The target is the DUF4313 domain-containing protein from Anaerobutyricum hallii.

Target sequence: MNNKFTYTFLGNQYVLEIYKTSYINNGNLAISAVISETQESFDILTVNVDDLPYGMACLDTNNLPGIYEALMEAGLIYETGFTMKSGFNTYPVALFNVDELPELEVQN

Starting nanobody (VHH), numbered sequentially along the chain: QVQLVESGGGLVQVGGSLRLSCVVSGSVSSSYDTGWYRQAPGKRREMVADIQSNGDEIYAGSVKGRFTISRDNAKKTSYLQMNNVKPEDTGVYYCRLRLGGSYWGQGTQVTVSS

Backbone model:
Amino acid sequence: MNNKFTYTFLGNQYVLEIYKTSYINNGNLAISAVISETQESFDILTVNVDDLPYGMACLDTNNLPGIYEALMEAGLIYETGFTMKSGFNTYPVALFNVDELPELEVQN
Amino acid sequence: QVQLVESGGGLVQVGGSLRLSCVVSGSVSSSYDTGWYRQAPGKRREMVADIQSNGDEIYAGSVKGRFTISRDNAKKTSYLQMNNVKPEDTGVYYCRLRLGGSYWGQGTQVTVSS
Repeated sequence: MNNKFTYTFLGNQYVLEIYKTSYINNGNLAISAVISETQESFDILTVNVDDLPYGMACLDTNNLPGIYEALMEAGLIYETGFTMKSGFNTYPVALFNVDELPELEVQN
Repeated sequence: QVQLVESGGGLVQVGGSLRLSCVVSGSVSSSYDTGWYRQAPGKRREMVADIQSNGDEIYAGSVKGRFTISRDNAKKTSYLQMNNVKPEDTGVYYCRLRLGGSYWGQGTQVTVSS
């Protein structure tokens, strides 16, 4: 099970692990990342814009430059060819293999 | 330039309620996402809740149904309403703002006593 990828943000390189959850408002897929080494939360990688099919999510390329390319390079997403607009931003829609992803906040 | 100041932390009894506030100062539009994170001693800093600029919300599973995030854009303030608190909710709560990068507050301590 691979949920790790390398991402460079503001000049710093991170190895991140992704976890799935959902937006309360419409049940859309949300993807959270933690720093693999420390297990600290890094960020929410997705943006909730409008209803999407199971496994699809908009990626927050506005706040996270290069995140789409980093996830693609790691083989964690498949392209869909779709984008969604919200305000003045356009977000790529990616397909995640959700059944292979761990849930956020695994119970101890 | 952008600064975040948390307030409202303190001592609260199990089952009680507490409201945290995060005031954003500096030159910033209302097109930011904001969230609350917490860190207990010896544990990782974890996401508690996030609210997008459009009002859409995410919660950690451990707080769903008990905590509510909200925002008042006119006051540049976000809130975390904590209800039915448990000992596991003890920790330092940090406000985070996302706007082309991440900005963090210095944290406010919440201690849940039995």

All structures and binding outcomes here are computed predictions, and none has been checked by experiment.

What happens when the binder takes two swaps, D to R at position 56 and R to M at position 96? D56, in CDR2, lies against target N25 and hydrogen bonds to N48. R96, in CDR3, forms a salt bridge with target D43 and a hydrogen bond to the backbone of F42.

Prediction: The pair is expected to reduce affinity sharply, so the starting design remains the baseline. No reliable bound arrangement emerges. Methionine cannot keep the salt bridge, and arginine may be too long for the space beside the target's asparagines, but either swap could be responsible.

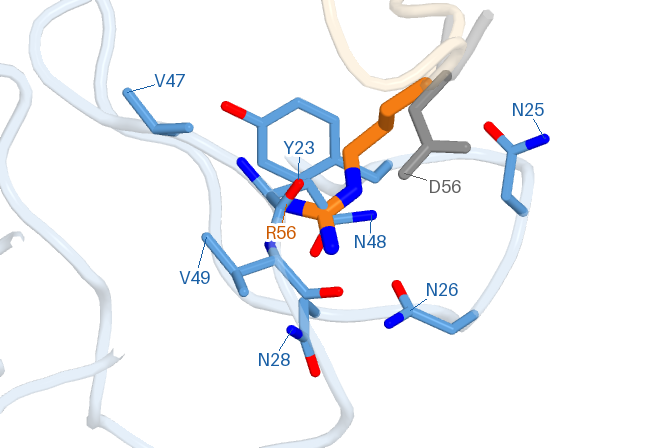
D to R at position 56, overlaid on the earlier pose near target N25 and N48, with the old side chain gray, the new one orange and target residues blue. Each close-up shows one of several predicted models, with close polar atoms joined by dashes; some don't hold up in repeat predictions, and the text doesn't count them.

How does the design respond to E to I at position 57 with S to G at position 102? Binder E57 uses its backbone to hydrogen bond with target I24 and N25, while S102 makes no lasting contact.

Prediction: The predicted effect is positive, and both swaps enter the baseline. I57 keeps the backbone bonds and adds side-chain packing against target I24. Elsewhere, binder K64 leaves I24, and R96 loses its bond to F42 and its packing on D43 while keeping the salt bridge. Pairing two hydrophobic side chains is a plausible source of the gain, although this variant does not separate the swaps.

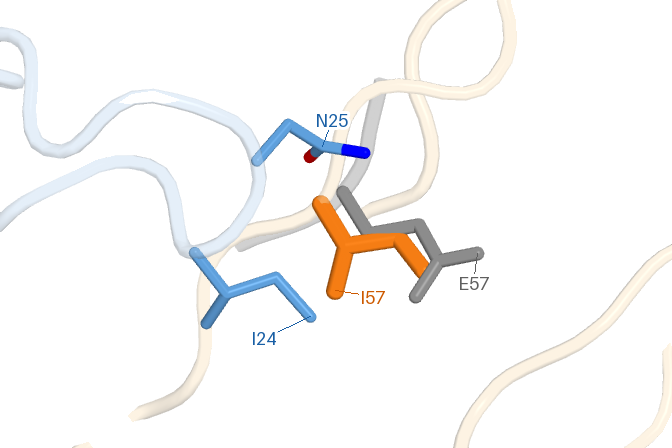
E to I at position 57, beside target I24 and N25.

What does Q to H at position 52 do? Binder Q52 rests against target V47 and N48 and hydrogen bonds to the N48 backbone.

Prediction: This swap is predicted to impair binding severely and is dropped. The variant has no dependable placement on the target. Histidine can form hydrogen bonds too, but its rigid ring probably cannot put a donor where the flexible glutamine does.

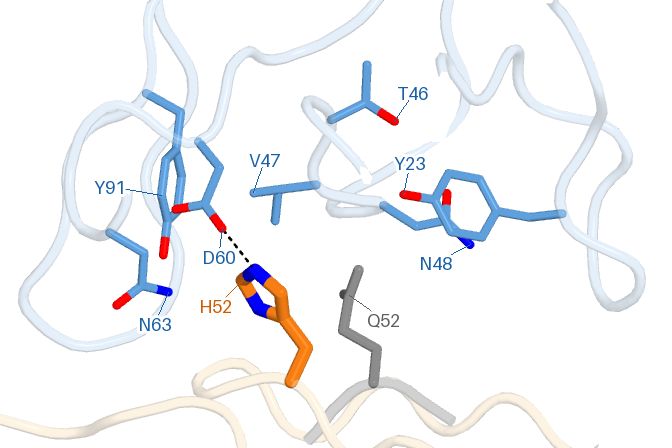
Q to H at position 52, with target T46, V47 and N48 among the surrounding residues.

What follows from D to E at position 50 together with Q to I at position 52? Binder D50 contacts target I44, and Q52 meets the target loop at V47 and N48.

Prediction: The result is a large predicted loss, with no trustworthy model of the complex, and the baseline stands. Isoleucine cannot make the side-chain hydrogen bond to N48, which fits a need for glutamine at 52. The longer acid at 50 may also crowd I44, but its share is unknown.

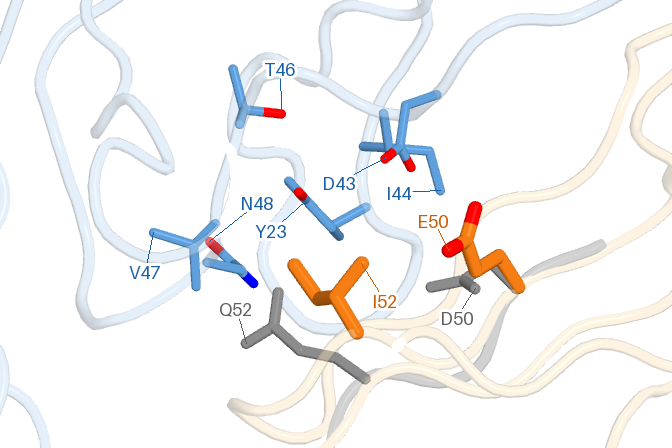
D to E at position 50 and Q to I at position 52, overlaid on the earlier pose near target I44, V47 and N48.

How do I to L at position 57 and R to K at position 98 affect the complex? Binder I57 lies along target I24 and N25. R98 forms salt bridges with target D43 and D60 and also touches N63.

Prediction: Together they are predicted to destabilize the complex greatly, and neither is kept. The new contacts cannot be assigned reliably. Lysine preserves the charge but lacks the broad guanidinium group that may let arginine span both acids. Leucine's different branching could matter as well.

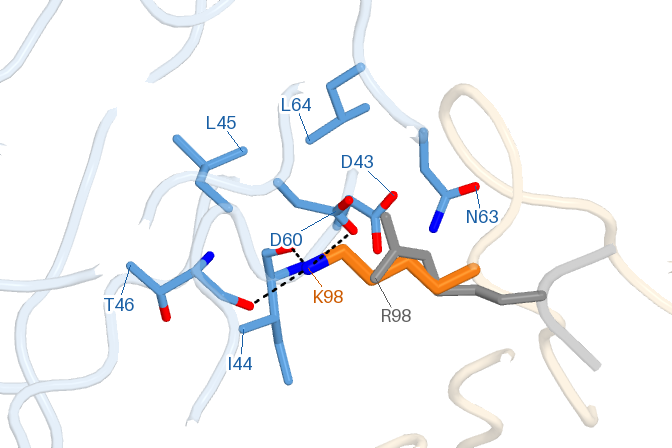
R to K at position 98, near target D43, D60 and N63.

What is the effect of R to I at position 96 alone? In the current baseline, binder R96 forms a salt bridge with D43 on a target strand.

Prediction: The predicted effect is strongly negative, so R96 stays. No convincing binding mode is found. This swap isolates the position and suggests that target D43 needs a positive partner here, which a hydrocarbon side chain cannot supply.

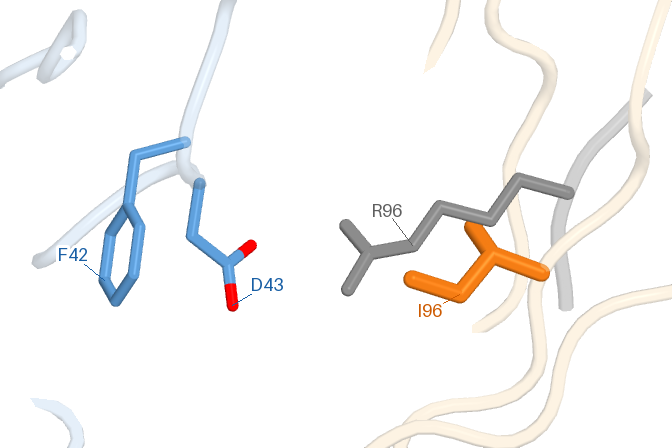
R to I at position 96, next to target F42 and D43.

What comes of I to V at position 58? Binder I58 sits against a hydrophobic patch formed by target Y23, A30 and I44.

Prediction: Valine is expected to reduce affinity greatly and is not adopted. The binder's position becomes uncertain. Valine is only one carbon smaller, so the likely lesson is that this patch must be filled closely and that hydrophobic character alone is insufficient.

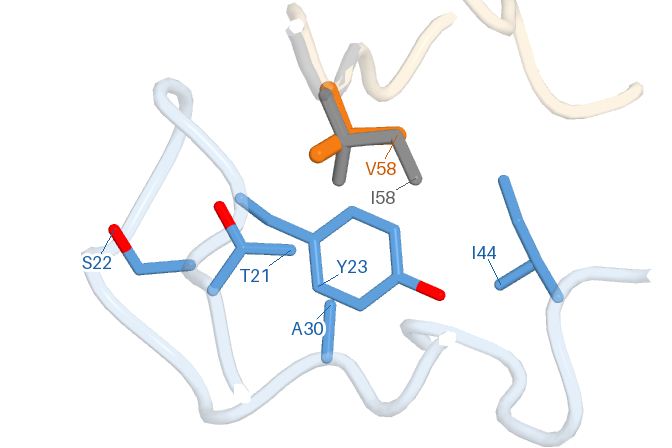
I to V at position 58, facing target Y23, A30 and I44.

How does a variant with D to N at position 56 and I to L at position 57 fare? Binder D56 hydrogen bonds to target N25 and N48. I57 packs against I24 and bonds through its backbone to I24 and N25.

Prediction: It is predicted to impair binding heavily, leaving the baseline unchanged. Both swaps look conservative, and there is no reliable structure to explain the loss. Leucine at 57 has now appeared in two poor variants, which makes it a suspect, but each time it has come with another swap.

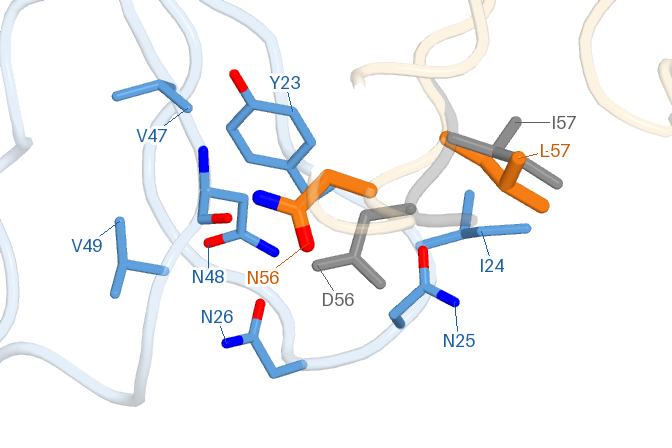
D to N at position 56 and I to L at position 57, overlaid on the earlier pose near target I24, N25 and N48.

What about I to P at position 58 with R to V at position 96? Binder I58 covers target Y23, A30 and I44, while R96 pairs with D43.

Prediction: A large predicted loss follows, without a credible bound structure, and the variant is set aside. Both positions have already been sensitive to single swaps. Proline probably covers the patch poorly and may distort the backbone, while valine removes the charge facing D43.

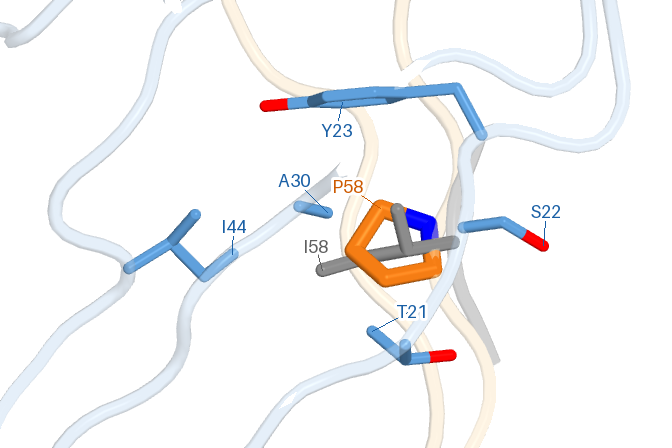
I to P at position 58, overlaid on the earlier pose by target Y23, A30 and I44.

What results from N to L at position 54 and D to Y at position 56? Binder N54 hydrogen bonds to the backbone of target N48, and D56 bonds to N25 and N48.

Prediction: These swaps are predicted to destabilize the complex severely, so the baseline holds. The variant cannot be placed with confidence. Leucine has no polar group to replace the amide, and tyrosine may be too bulky for this polar site. Either change could account for the result.

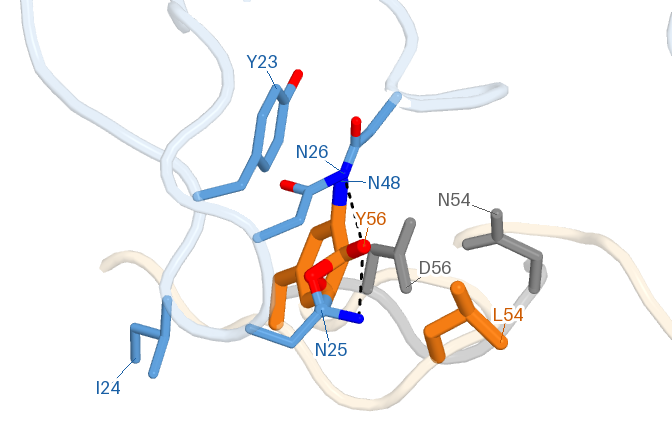
N to L at position 54 and D to Y at position 56, near target Y23, N25 and N48.

What does G to Q at position 55 bring? Binder G55, in CDR2, only grazes target N25.

Prediction: The swap is expected to enhance affinity and joins the baseline. Q55 also makes only marginal contact with N25, so the contacts do not explain the gain. One possibility is that replacing a flexible glycine steadies the CDR2 loop.

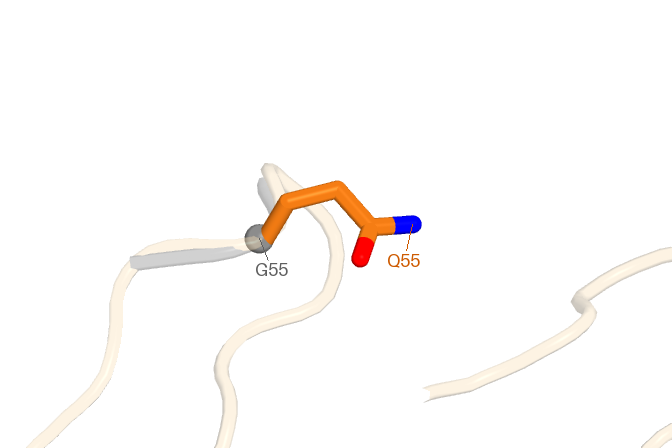
G to Q at position 55, with no target residue close enough to be drawn.

How do I to L at position 58 and G to Y at position 101 change things? Binder I58 contacts target Y23, A30 and I44, while G101 just brushes F9 and L10.

Prediction: The predicted effect is negative, and neither swap is carried forward. L58 meets the same target residues, and Y101 now rests on L10. Leucine may match the patch less closely, or tyrosine may strain CDR3 where glycine allowed freedom. An added contact does not guarantee a better design.

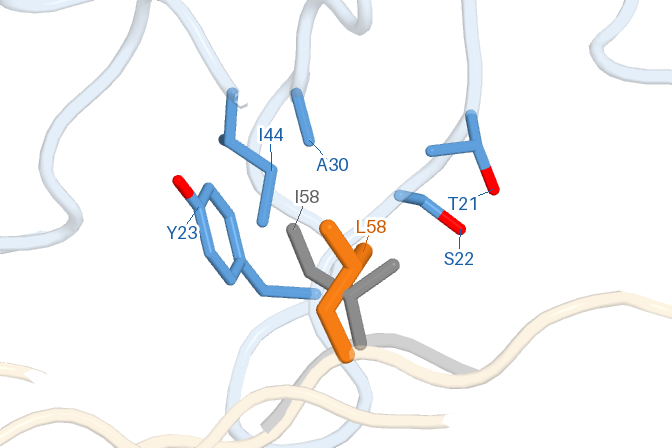
I to L at position 58, against target Y23, A30 and I44.

What happens with D to S at position 56? Binder D56 both packs against and hydrogen bonds to target N25 and N48.

Prediction: Serine is predicted to improve binding, and this variant becomes the baseline. S56 keeps the packing and hydrogen bond with N48. It gives up N25, which now bonds to the backbone of binder Q55. A small, neutral side chain may satisfy N48 without the cost of partly burying a charge.

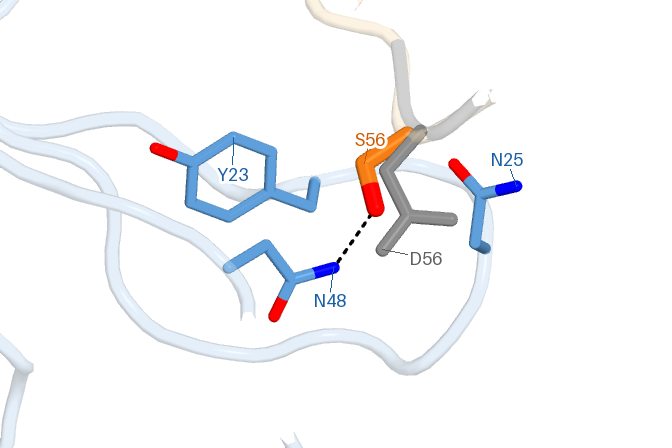
D to S at position 56, with target Y23, N25 and N48.

How does N to I at position 54 play out? The side chain of binder N54 hydrogen bonds to the backbone of target N48.

Prediction: It brings a large predicted loss, and N54 is retained. No well-defined complex emerges. Isoleucine cannot make that bond, and its branching near the backbone may suit the loop poorly. The earlier variant with leucine here is consistent with a need for the amide.

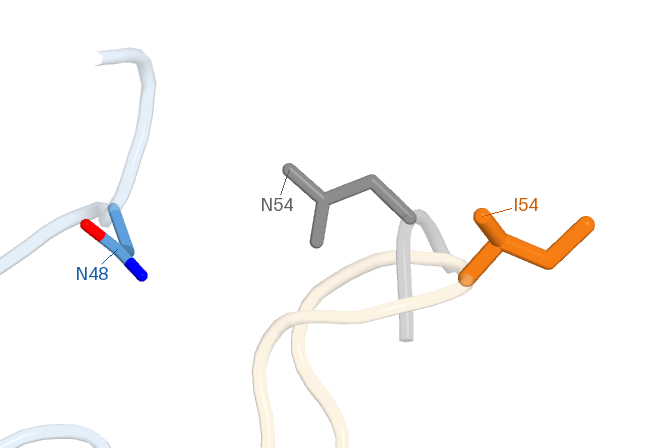
N to I at position 54, beside target N48.

What does G to S at position 102, a return to the starting residue, do? Binder G102 has no persistent contact with the target.

Prediction: Predicted binding is about unchanged, and the baseline keeps G102. S102 likewise makes no steady contact. Elsewhere, binder S56 gains packing on target Y23, R96 and G100 gain hydrogen bonds to F42 and N63 respectively, and binder S62 loses contact with target V106. This indifference suggests that I57 supplied the earlier gain when positions 57 and 102 changed together.

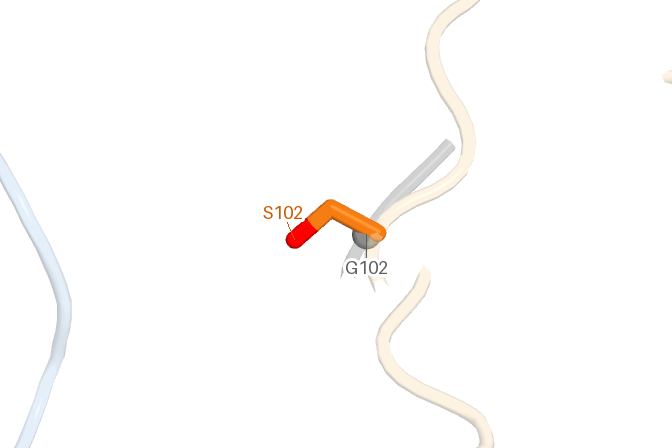
G to S at position 102, with no target residue near enough to show.

What is the outcome of N to H at position 54 with R to W at position 96? Binder N54 bonds to the backbone of target N48, and R96 forms its salt bridge with D43.

Prediction: The combination is expected to reduce affinity steeply and is discarded. Its binding geometry is unresolved. Tryptophan removes the positive charge, as every replacement of R96 so far has, and histidine may miss the asparagine's bonding geometry. Their contributions cannot be separated.

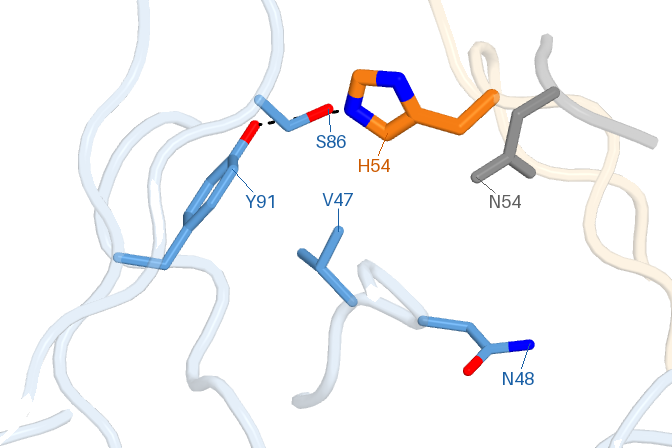
N to H at position 54, near target V47, N48, S86 and Y91.

How does the binder fare with S to G at position 30 and L to D at position 99? Neither S30, in CDR1, nor L99, in CDR3, touches the target consistently.

Prediction: The pair is predicted to impair binding, so the baseline stays. The binder shifts, with G30 grazing target F88 and D99 skimming N62, N63 and N89. Binder S29 now contacts F88, Y37 moves from target S41 to D43, and R44 loses its packing on E40. Binder D33 no longer sits near the like charge of target D60, but the rearranged interface appears to fit less well overall.

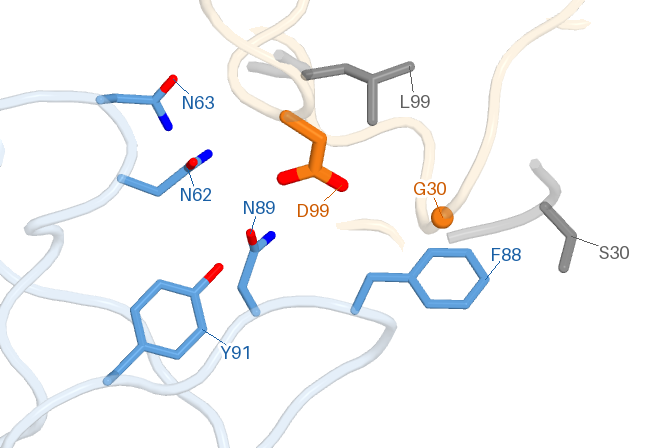
S to G at position 30 and L to D at position 99, with the old binder overlaid on the new pose near target N62, N63, F88 and N89.

What if L to D at position 99 comes with G to S at position 102? In the baseline, neither binder residue holds a steady contact with the target.

Prediction: The predicted effect is roughly neutral, and the baseline is kept. D99 only brushes target N63, and S102 has no lasting contact. As with S102 alone, binder R96 and G100 gain hydrogen bonds while S62 leaves target V106. Aspartate seems tolerated at 99, so the preceding loss more likely arises from G30 or its combination with D99.

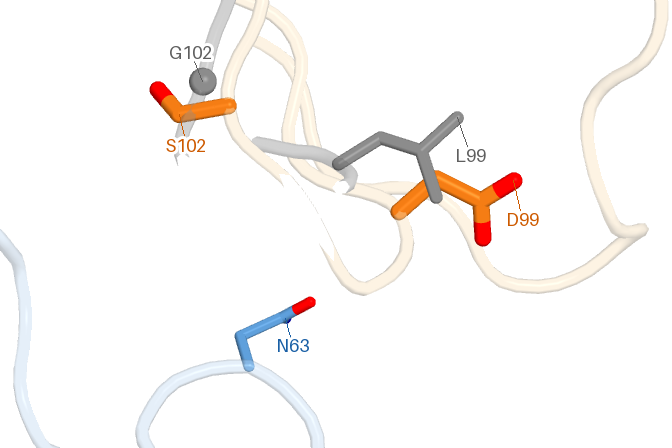
L to D at position 99 and G to S at position 102, with target N63.

The best design overall carries G to Q at position 55, D to S at position 56, E to I at position 57 and S to G at position 102. It shows a large predicted gain over the start, and its interface is modelled with confidence.

Final sequence: QVQLVESGGGLVQVGGSLRLSCVVSGSVSSSYDTGWYRQAPGKRREMVADIQSNQSIIYAGSVKGRFTISRDNAKKTSYLQMNNVKPEDTGVYYCRLRLGGGYWGQGTQVTVSS

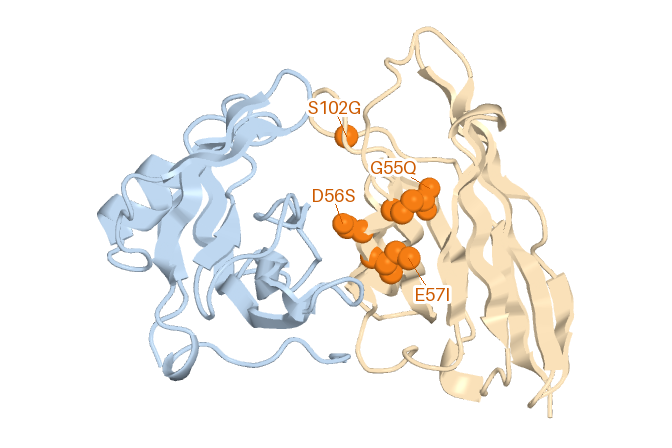
The whole final complex, with the target pale blue, the binder pale orange and the side chains that differ from the start as orange spheres.

The predictions favor a binder that meets the target's acidic D43 and D60 with arginines, R96 reaching D43 and R98 reaching both. The case for R96 is firmer, since R98 changes only alongside another swap. In CDR2, they favor isoleucine at 58 for the hydrophobic patch of target Y23, A30 and I44, and isoleucine at 57 beside target I24. Around target N48 they favor polar side chains: the amides Q52 and N54 for its backbone, and a small serine at 56. Glutamine is preferred to glycine at 55 for less obvious reasons. Binder framework residues Y37, R44, R45 and M47 add contacts along target Q39 to S41, though no variant tests them.

The changes to avoid, by these predictions, are removing the charge at 96, shortening I58, and replacing the amides at 52 and 54 with rings or hydrophobic groups. Bulky residues at 56, leucine at 57 and glycine at 30 are suspect, though seen only in paired swaps. Positions 99 and 102 appear more tolerant.